Mutations in an antibody Fv designed against a ThiS family protein

The target is a ThiS family protein from Ferrimicrobium: MLVRFFGTAKALAGADSIELAVEGGTLAQLIERLGEQCGPEMKALLPFCRFANGSEVLDLSSAVPRAGELVVLPPVSGG

The starting Fv, numbered sequentially along each chain, is: VH: QVQLQQPGAELVQPGTSVRLSCKASGYTFTDSEVHWVKQRPGQGLEWIGEIVTELSLTNYNEKFKTKATLTVDKSSSTAYMQLSSLTSEDSAVYYCTRNDLSDPGRDYWGQGTLVTVSA VL: DIQMTQSPASLSASVGETVTITCRASGNEEAMFAWYQQKQGKSPQLLVYNTNNLADGVPSRFSGSESGTQYSLKINSLQPEDFGSYYCQHSNQLYITFGSGTKLELK

Predicted complex (target, then binder):
């Protein structure tokens, strides 16, 4: 699974994108693994981030996207 | 110099639509998101919605989901908001504002477009 | 749905005074809080983001803080340019909500 970062999330990841090993499950589970891989500052940011498949914002109960990439957008206005 | 250029005023008739423009300059348009904010005369601020310019990804305040449509034209670095089925309740100043996805301590606002819905 | 109560609705003060504006959020969602200033006839401008970080170019006489569900903007030693309207902003993953505003007027 390719995870693409924007803005402050990109700075915390230290890269434009990373590969994250995923064995199915929900977006919420993927986000938890993402925080564990990227460190405590990312883990603290992720609850405020928006997540998209490139065309729509995803619900946290959604299944992991089957194809393409997951997009991580930092919090909206003010942060 | 970052600038968000909006027309000063639009006079429109009830029941019609209007498309408001927000032309950006002085920054990389695709590294940001544009928000739209409504302010009725003598009233506070209402968030309408946002568009992530790189992806054309939109997110709307539920109150405005059927009223407003947000788009971008990357080639002209311009964001648009179309307001449909205009009524007197839509008479307001509409601001576009830019958030830098990499620098949360900086925002920029257009001067606002005064929309007046009357004959 | 987050409801925000901003107080006071209006406030009269003199240059040199210290004032505090508060905003109380209802609900239990994690959120980012910001403060905006709007001078009469002008566009709003960001003052404070993420509760207590000053936006670029904002003087240090402004400060933000939180206690529970209450968020505060404090302006030490008011200057003539500080009169105008102030709005808190709450944002989460899906919604942005502005407070009702506080009009800060010269006494």
């Amino acid at each position: 699974m390719l995870v693409r970062f924007f803005g402050t999330a990109k700075a915390l990841a230290g890269a434009d994108s990373i590969e994250l090993a995923v064995e199915g499950g929900t977006l919420a589970q993927l986000i938890e693994r993402l925080g564990e891989q990227c460190g405590p500052e990312m883990k603290a940011l992720l609850p405020f981030c928006r997540f998209a498949n490139g065309s729509e914002v995803l619900d946290l109960s959604s299944a992991v996207p089957r194809a393409g990439e997951l997009v991580v957008l930092p919090p909206v206005s003010g942060g | 110099q970052v600038q968000l250029q909006q027309p000063g005023a639009e006079l429109v008739q009830p029941g019609t639509s209007v498309r408001l423009s927000c032309k950006a300059s002085g920054y990389t348009f695709t590294d940001s998101e544009v928000h739209w904010v409504k302010q009725r005369p003598g009233q506070g601020l209402e968030w309408i919605g946002e568009i992530v310019t790189e992806l054309s990804l939109t997110n709307y305040n539920e109150k405005f989901k059927t009223k407003a449509t947000l788009t971008v034209d990357k080639s002209s670095s311009t964001a648009y908001m179309q307001l449909s089925s205009l009524t007197s309740e839509d008479s307001a100043v509409y601001y576009c504002t830019r958030n830098d996805l990499s620098d949360p301590g900086r925002d920029y606002w257009g001067q606002g477009t005064l929309v007046t819905v009357s004959a | 749905d987050i409801q925000m109560t901003q107080s006071p609705a209006s406030l009269s003060a003199s240059v040199g005074e210290t004032v505090t504006i508060t905003c109380r959020a209802s609900g239990n969602e994690e959120a980012m809080f910001a403060w905006y200033q709007q001078k009469q006839g002008k566009s709003p401008q960001l003052l404070v983001y993420n509760t207590n970080n000053l936006a670029d170019g904002v003087p240090s006489r402004f400060s933000g803080s939180e206690s529970g569900t209450q968020y505060s903007l404090k302006i030490n030693s008011l200057q003539p340019e500080d009169f105008g309207s102030y709005y808190c902003q709450h944002s989460n993953q899906l919604y942005i909500t502005f407070g009702s505003g506080t009009k800060l007027e010269l006494k």

All structures and binding outcomes here are computed predictions, not measurements.

1. With light S91T, engagement with the target likely remains steady. Serine only grazes target V76, and threonine's extra methyl group brings no closer contact. The starting design remains the running best.

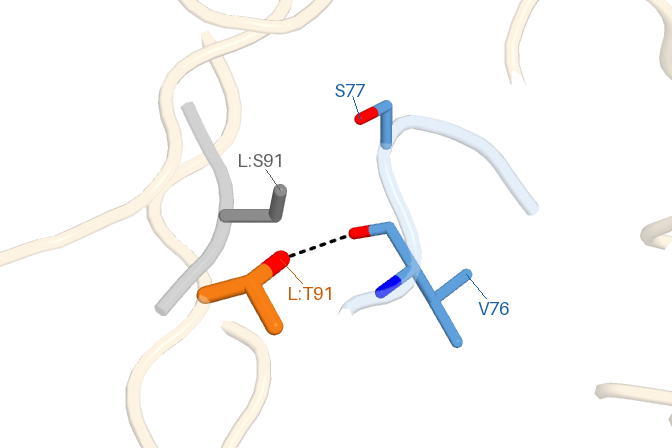
Light S91T near target V76 and S77, with the old side chain gray, the new one orange and target residues blue. The close-ups each come from a single predicted structure, whose polar contacts are dashed; the text counts only contacts that most of the models share.

2. The heavy S102N variant's affinity is estimated to be close to that of the running best. Both small polar side chains sit at the fringe of target G7 and T8, and the mutation is set aside.

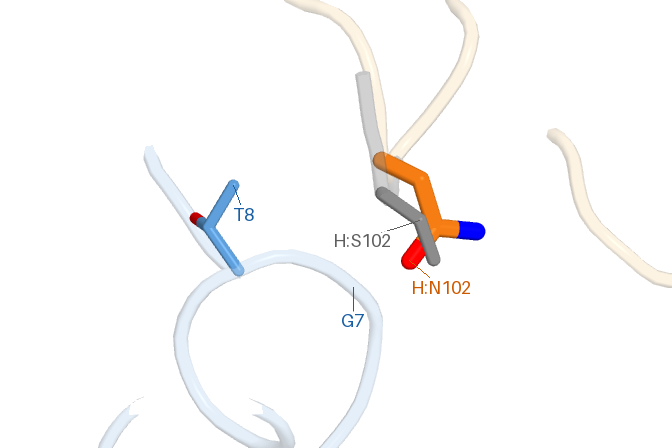
Heavy S102N beside target G7 and T8.

3. For heavy E33Q + heavy N99A + light E30P, the takeaway is that predicted binding improves. Heavy Q33 gives up the glutamate's salt bridge to target R50, and heavy A99 trades a hydrogen bond to target S77 for nonpolar contact with target V76. Light P30 lies against target P47 and F48 as glutamate did, plausibly suiting that hydrophobic patch better without a charge. Target R50 also gains a hydrogen bond from the light N92 backbone. No mutation can be credited alone, and all three enter the running best.

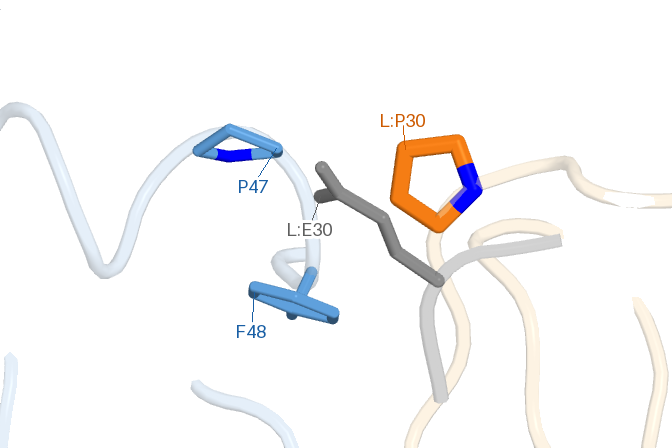
Light E30P beside target P47 and F48.

4. With light M32Y + light Q89H + light Y95Q, engagement likely holds level. Light Y32 keeps methionine's contact with target P75 but exchanges target F48 for V76. Light H89 loses glutamine's hydrogen bond to the target G78 backbone, while light position 95 stays marginal to target R50. New hydrogen bonds from light Y36 and S91 may offset the loss. None of the mutations is kept.

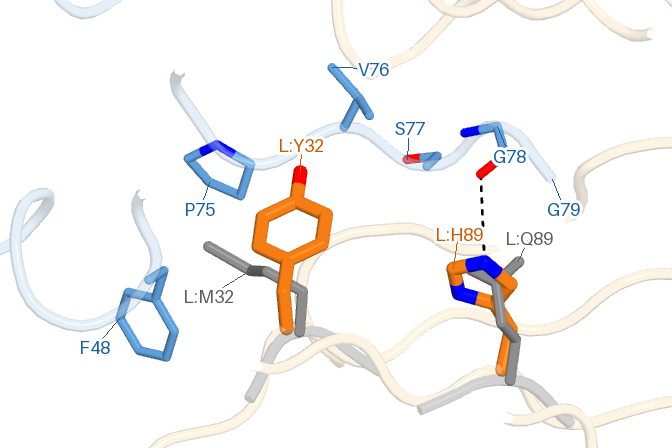
Light M32Y + light Q89H with target F48 and P75 through G79.

5. The affinity of heavy L55E + heavy L57I + heavy L101E is estimated to be far lower than that of the running best. Heavy E55 forms a salt bridge with target R4, but leaves target F6 and V71 and approaches the like charge of target E69. Heavy E101 retains the backbone hydrogen bond to target T8 while losing contact with target F6 and P74. Heavy I57 stays against target A52 and S55, and the overall pose shifts. Replacing the leucines around target F6 with charges is a plausible cause, and the design is dropped.

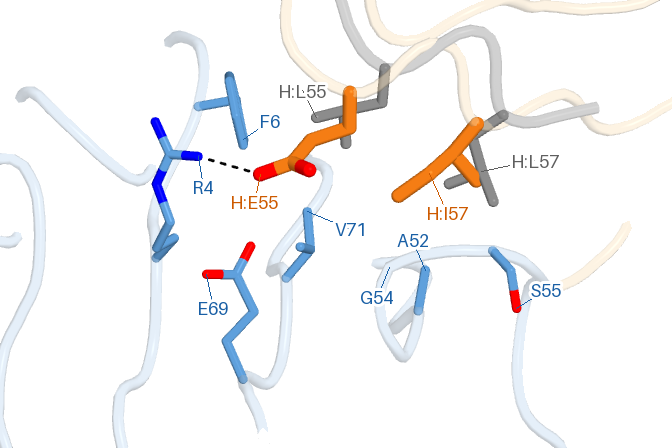
Heavy L57I + heavy L55E with target R4, F6, A52, S55, E69 and V71.

6. When heavy S102N is tried on the current background, predicted binding improves. Asparagine, like serine, still only skims target G7 and T8. Elsewhere, light Y36 gains a hydrogen bond to the target S77 backbone and light I96 meets target G78, while light M32 leaves target F48. The local contacts do not explain the difference from design 2. Heavy N102 joins the running best.

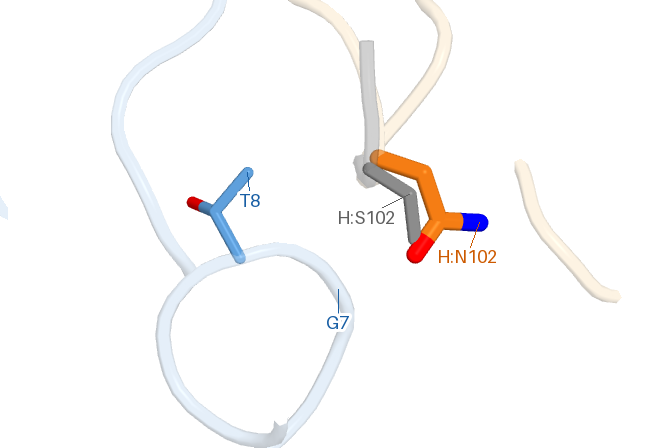
Heavy S102N with target G7 and T8.

7. With heavy E50D, engagement likely fades. Aspartate preserves the salt bridge to target R50 but, being one methylene shorter, no longer rests against the arginine. Some contacts with the target's C-terminal tail, S77 to G79, also disappear. Reach appears to matter as well as charge, and heavy E50 stays.

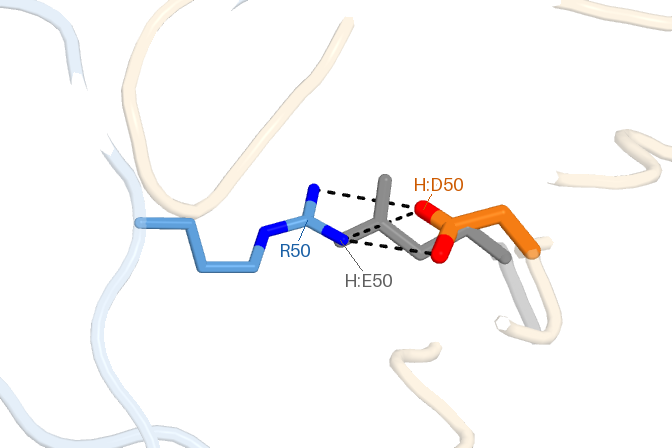
Heavy E50D opposite target R50.

8. The affinity of heavy D100P + light P30A + light L94I is estimated to fall far below that of the running best. Heavy D100 is only loosely near target V76, whereas proline contacts target V76 and S77 and makes a backbone hydrogen bond with target T8. However, light A30 loses target P47, light I94 loses target D59, and the pose moves. Proline may be reshaping CDR-H3, though its effect cannot be separated from the light-chain losses. All three are discarded.

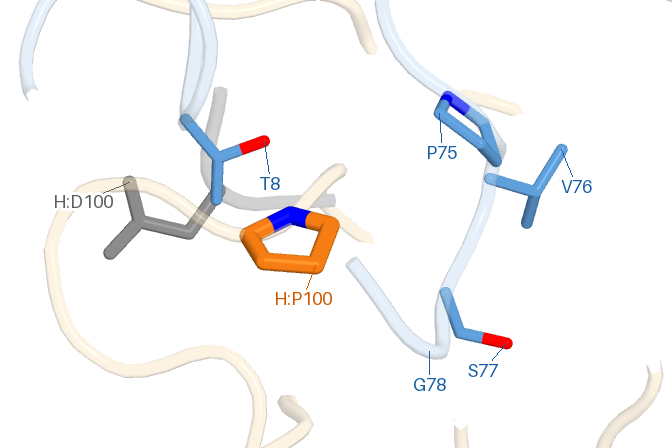
Heavy D100P with target T8 and P75 through G78, the old binder laid onto the new pose.

9. For heavy L57Y, predicted binding deteriorates sharply. Leucine nestles against target A52, S55 and E56, but tyrosine keeps only S55. Heavy L101 also loses its backbone hydrogen bond to target T8, and contacts with the target's tail thin out. The aromatic ring is probably too bulky for this spot, and leucine is retained.

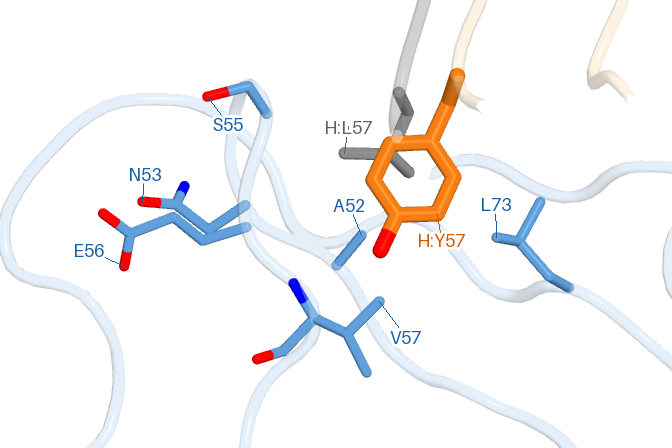
Heavy L57Y with target A52, N53, S55, E56, V57 and L73.

10. With heavy A99V + heavy P104L + light P30W, engagement likely fades markedly. Heavy V99 touches target V76 as alanine does, and heavy L104 keeps the backbone hydrogen bond to target S77 while adding target P75. Light W30 leaves target F48 and reaches target I31 and L60, as light Q93 loses its hold on target L46 and P47. The larger side chains may crowd the interface, and removing both prolines may loosen their loops. The running best is unchanged.

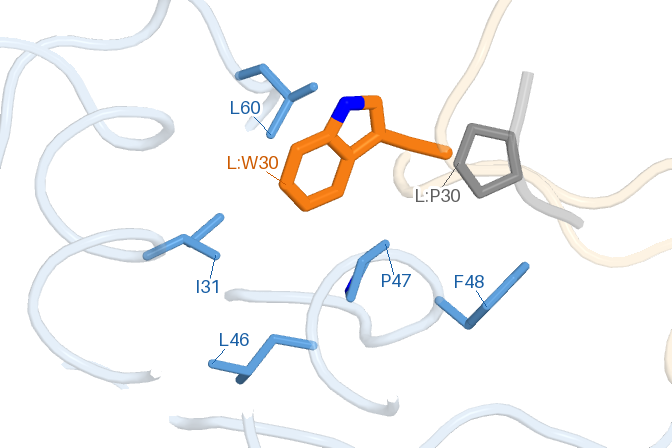
Light P30W among target I31, L46, P47, F48 and L60.

11. The heavy L55I + heavy A99L + heavy N102H variant's affinity is estimated to be lower than that of the running best. Heavy I55 draws back from target F6 and V71, and heavy L101 also loses target F6. Heavy L99 still contacts target V76, while heavy H102 moves closer to target G7. As in design 10, a larger residue at heavy 99 accompanies a decline, hinting at limited room without proving it. The set is not adopted.

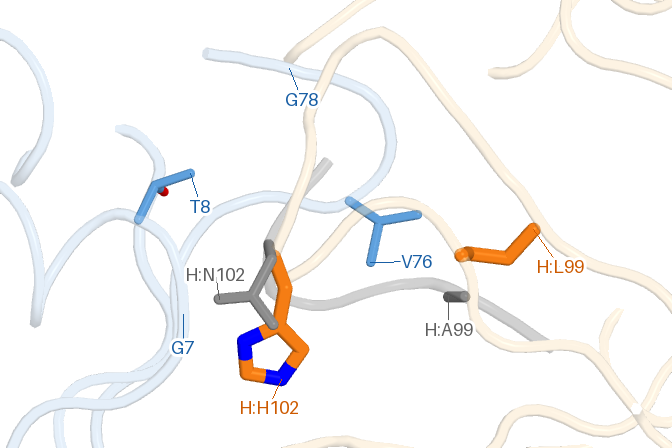
Heavy A99L + heavy N102H with target G7, T8, V76 and G78.

12. For heavy H35R, predicted binding holds steady. Arginine keeps histidine's contacts with target G78 and G79 and adds a hydrogen bond to the G78 backbone, but brings a positive charge close to target R50. Gain and repulsion may cancel, and histidine stays.

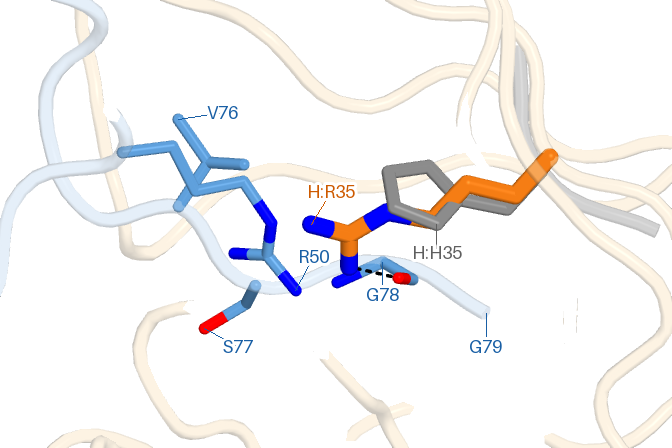
Heavy H35R with target R50 and V76 through G79.

13. With light I96T, engagement likely intensifies. Isoleucine lies against target G78, whereas threonine hydrogen-bonds to target R50, and the light Y95 backbone now does so too. Heavy E50 loses its close packing with that arginine but keeps the salt bridge. A small hydroxyl side chain appears to suit the arginine's surroundings better than a hydrocarbon, and light T96 is carried forward.

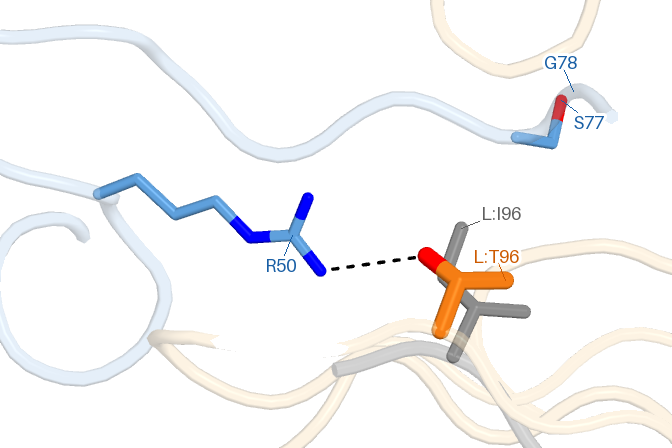
Light I96T with target R50, S77 and G78.

14. The light Y95T variant's affinity is estimated to be about that of the running best. Both residues bond to target R50 through the backbone, which may be why the ring is dispensable. Tyrosine remains in place.

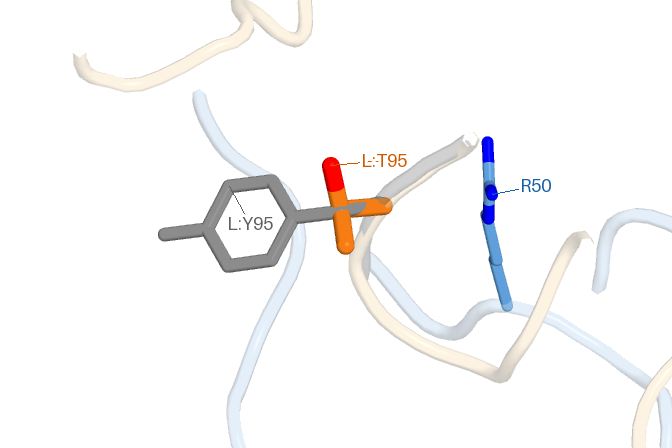
Light Y95T beside target R50.

15. For heavy L55I + heavy D107V + light Y95D, predicted binding improves. Heavy I55 now preserves leucine's contacts with target F6 and V71, so isoleucine need not be the cause of the decline in design 11. Heavy V107 settles against target S77, which aspartate only brushed. Light D95 keeps the backbone hydrogen bond to target R50, with no new salt bridge. Along the tail, heavy T97 switches its hydrogen bond from target G79 to G78, and light Y36 bonds to G79. The contributions are not separable, and all three enter the running best.

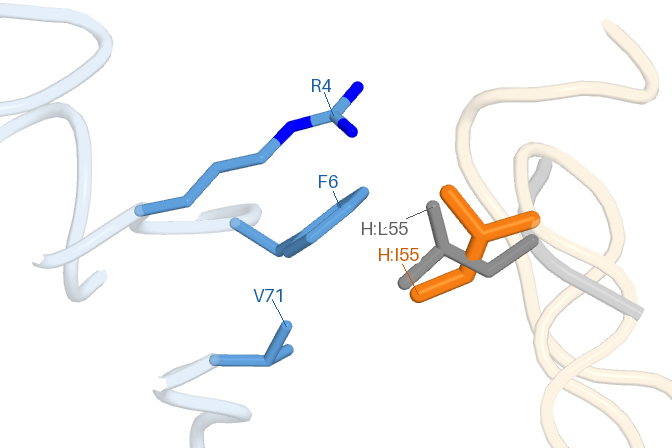
Heavy L55I with target R4, F6 and V71.

16. With heavy E54Q + heavy L101I + light L94K, engagement likely weakens greatly. Heavy Q54 stays on target F6 but loses the salt bridge to target R4. Heavy I101 keeps target F6 and the backbone bond to target T8, yet exchanges target P74 for G7. Light K94 loses leucine's close contact with target V57 and D59 and places a positive charge near target R50. Any of these could contribute, and none is kept.

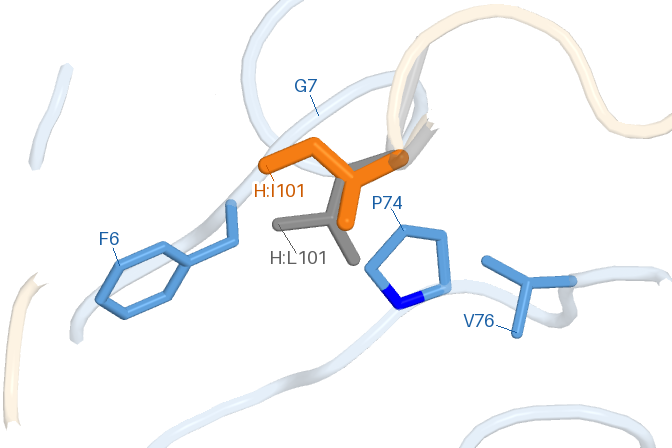
Heavy L101I with target F6, G7, P74 and V76.

The best design overall is design 15, carrying heavy E33Q + L55I + N99A + S102N + D107V and light E30P + Y95D + I96T. It is predicted to bind far better than the starting Fv, with a confidently modelled interface.

Its sequence is: VH: QVQLQQPGAELVQPGTSVRLSCKASGYTFTDSQVHWVKQRPGQGLEWIGEIVTEISLTNYNEKFKTKATLTVDKSSSTAYMQLSSLTSEDSAVYYCTRADLNDPGRVYWGQGTLVTVSA VL: DIQMTQSPASLSASVGETVTITCRASGNEPAMFAWYQQKQGKSPQLLVYNTNNLADGVPSRFSGSESGTQYSLKINSLQPEDFGSYYCQHSNQLDTTFGSGTKLELK

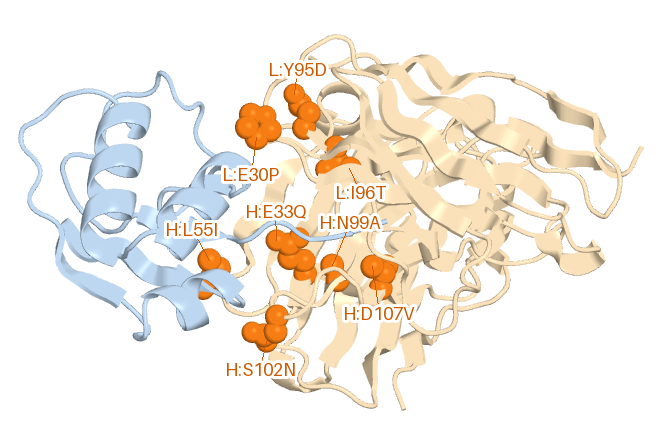
The final complex, with the target pale blue, the binder pale orange and side chains that differ from the start as orange spheres.

For this target, the predictions favor a polar setting for R50: the salt bridge from heavy E50, a hydroxyl at light 96, and backbone hydrogen bonds from light 92 and 95, the latter tolerating varied side chains. They favor aliphatic residues at heavy 55 and 101 around target F6, V71 and P74, with heavy E54 pairing with target R4, and leucine at heavy 57 against target A52, S55 and E56. The target's tail, V76 to G79, is best accommodated by compact heavy A99, P104 and V107, with heavy T97 and light Y36 and Q89 bonding to its backbone. Light P30 covers target P47 and F48, and light L94 covers target V57 and D59.

The clearest changes to avoid are tyrosine at heavy 57 and a shorter acid at heavy 50, each predicted to weaken binding by itself. On the less certain evidence of combined mutations, the predictions also disfavor charges at heavy 55 and 101, larger residues at heavy 99, removal of the heavy 54 charge, proline at heavy 100, and replacement of heavy L101, heavy P104, light P30 or light L94.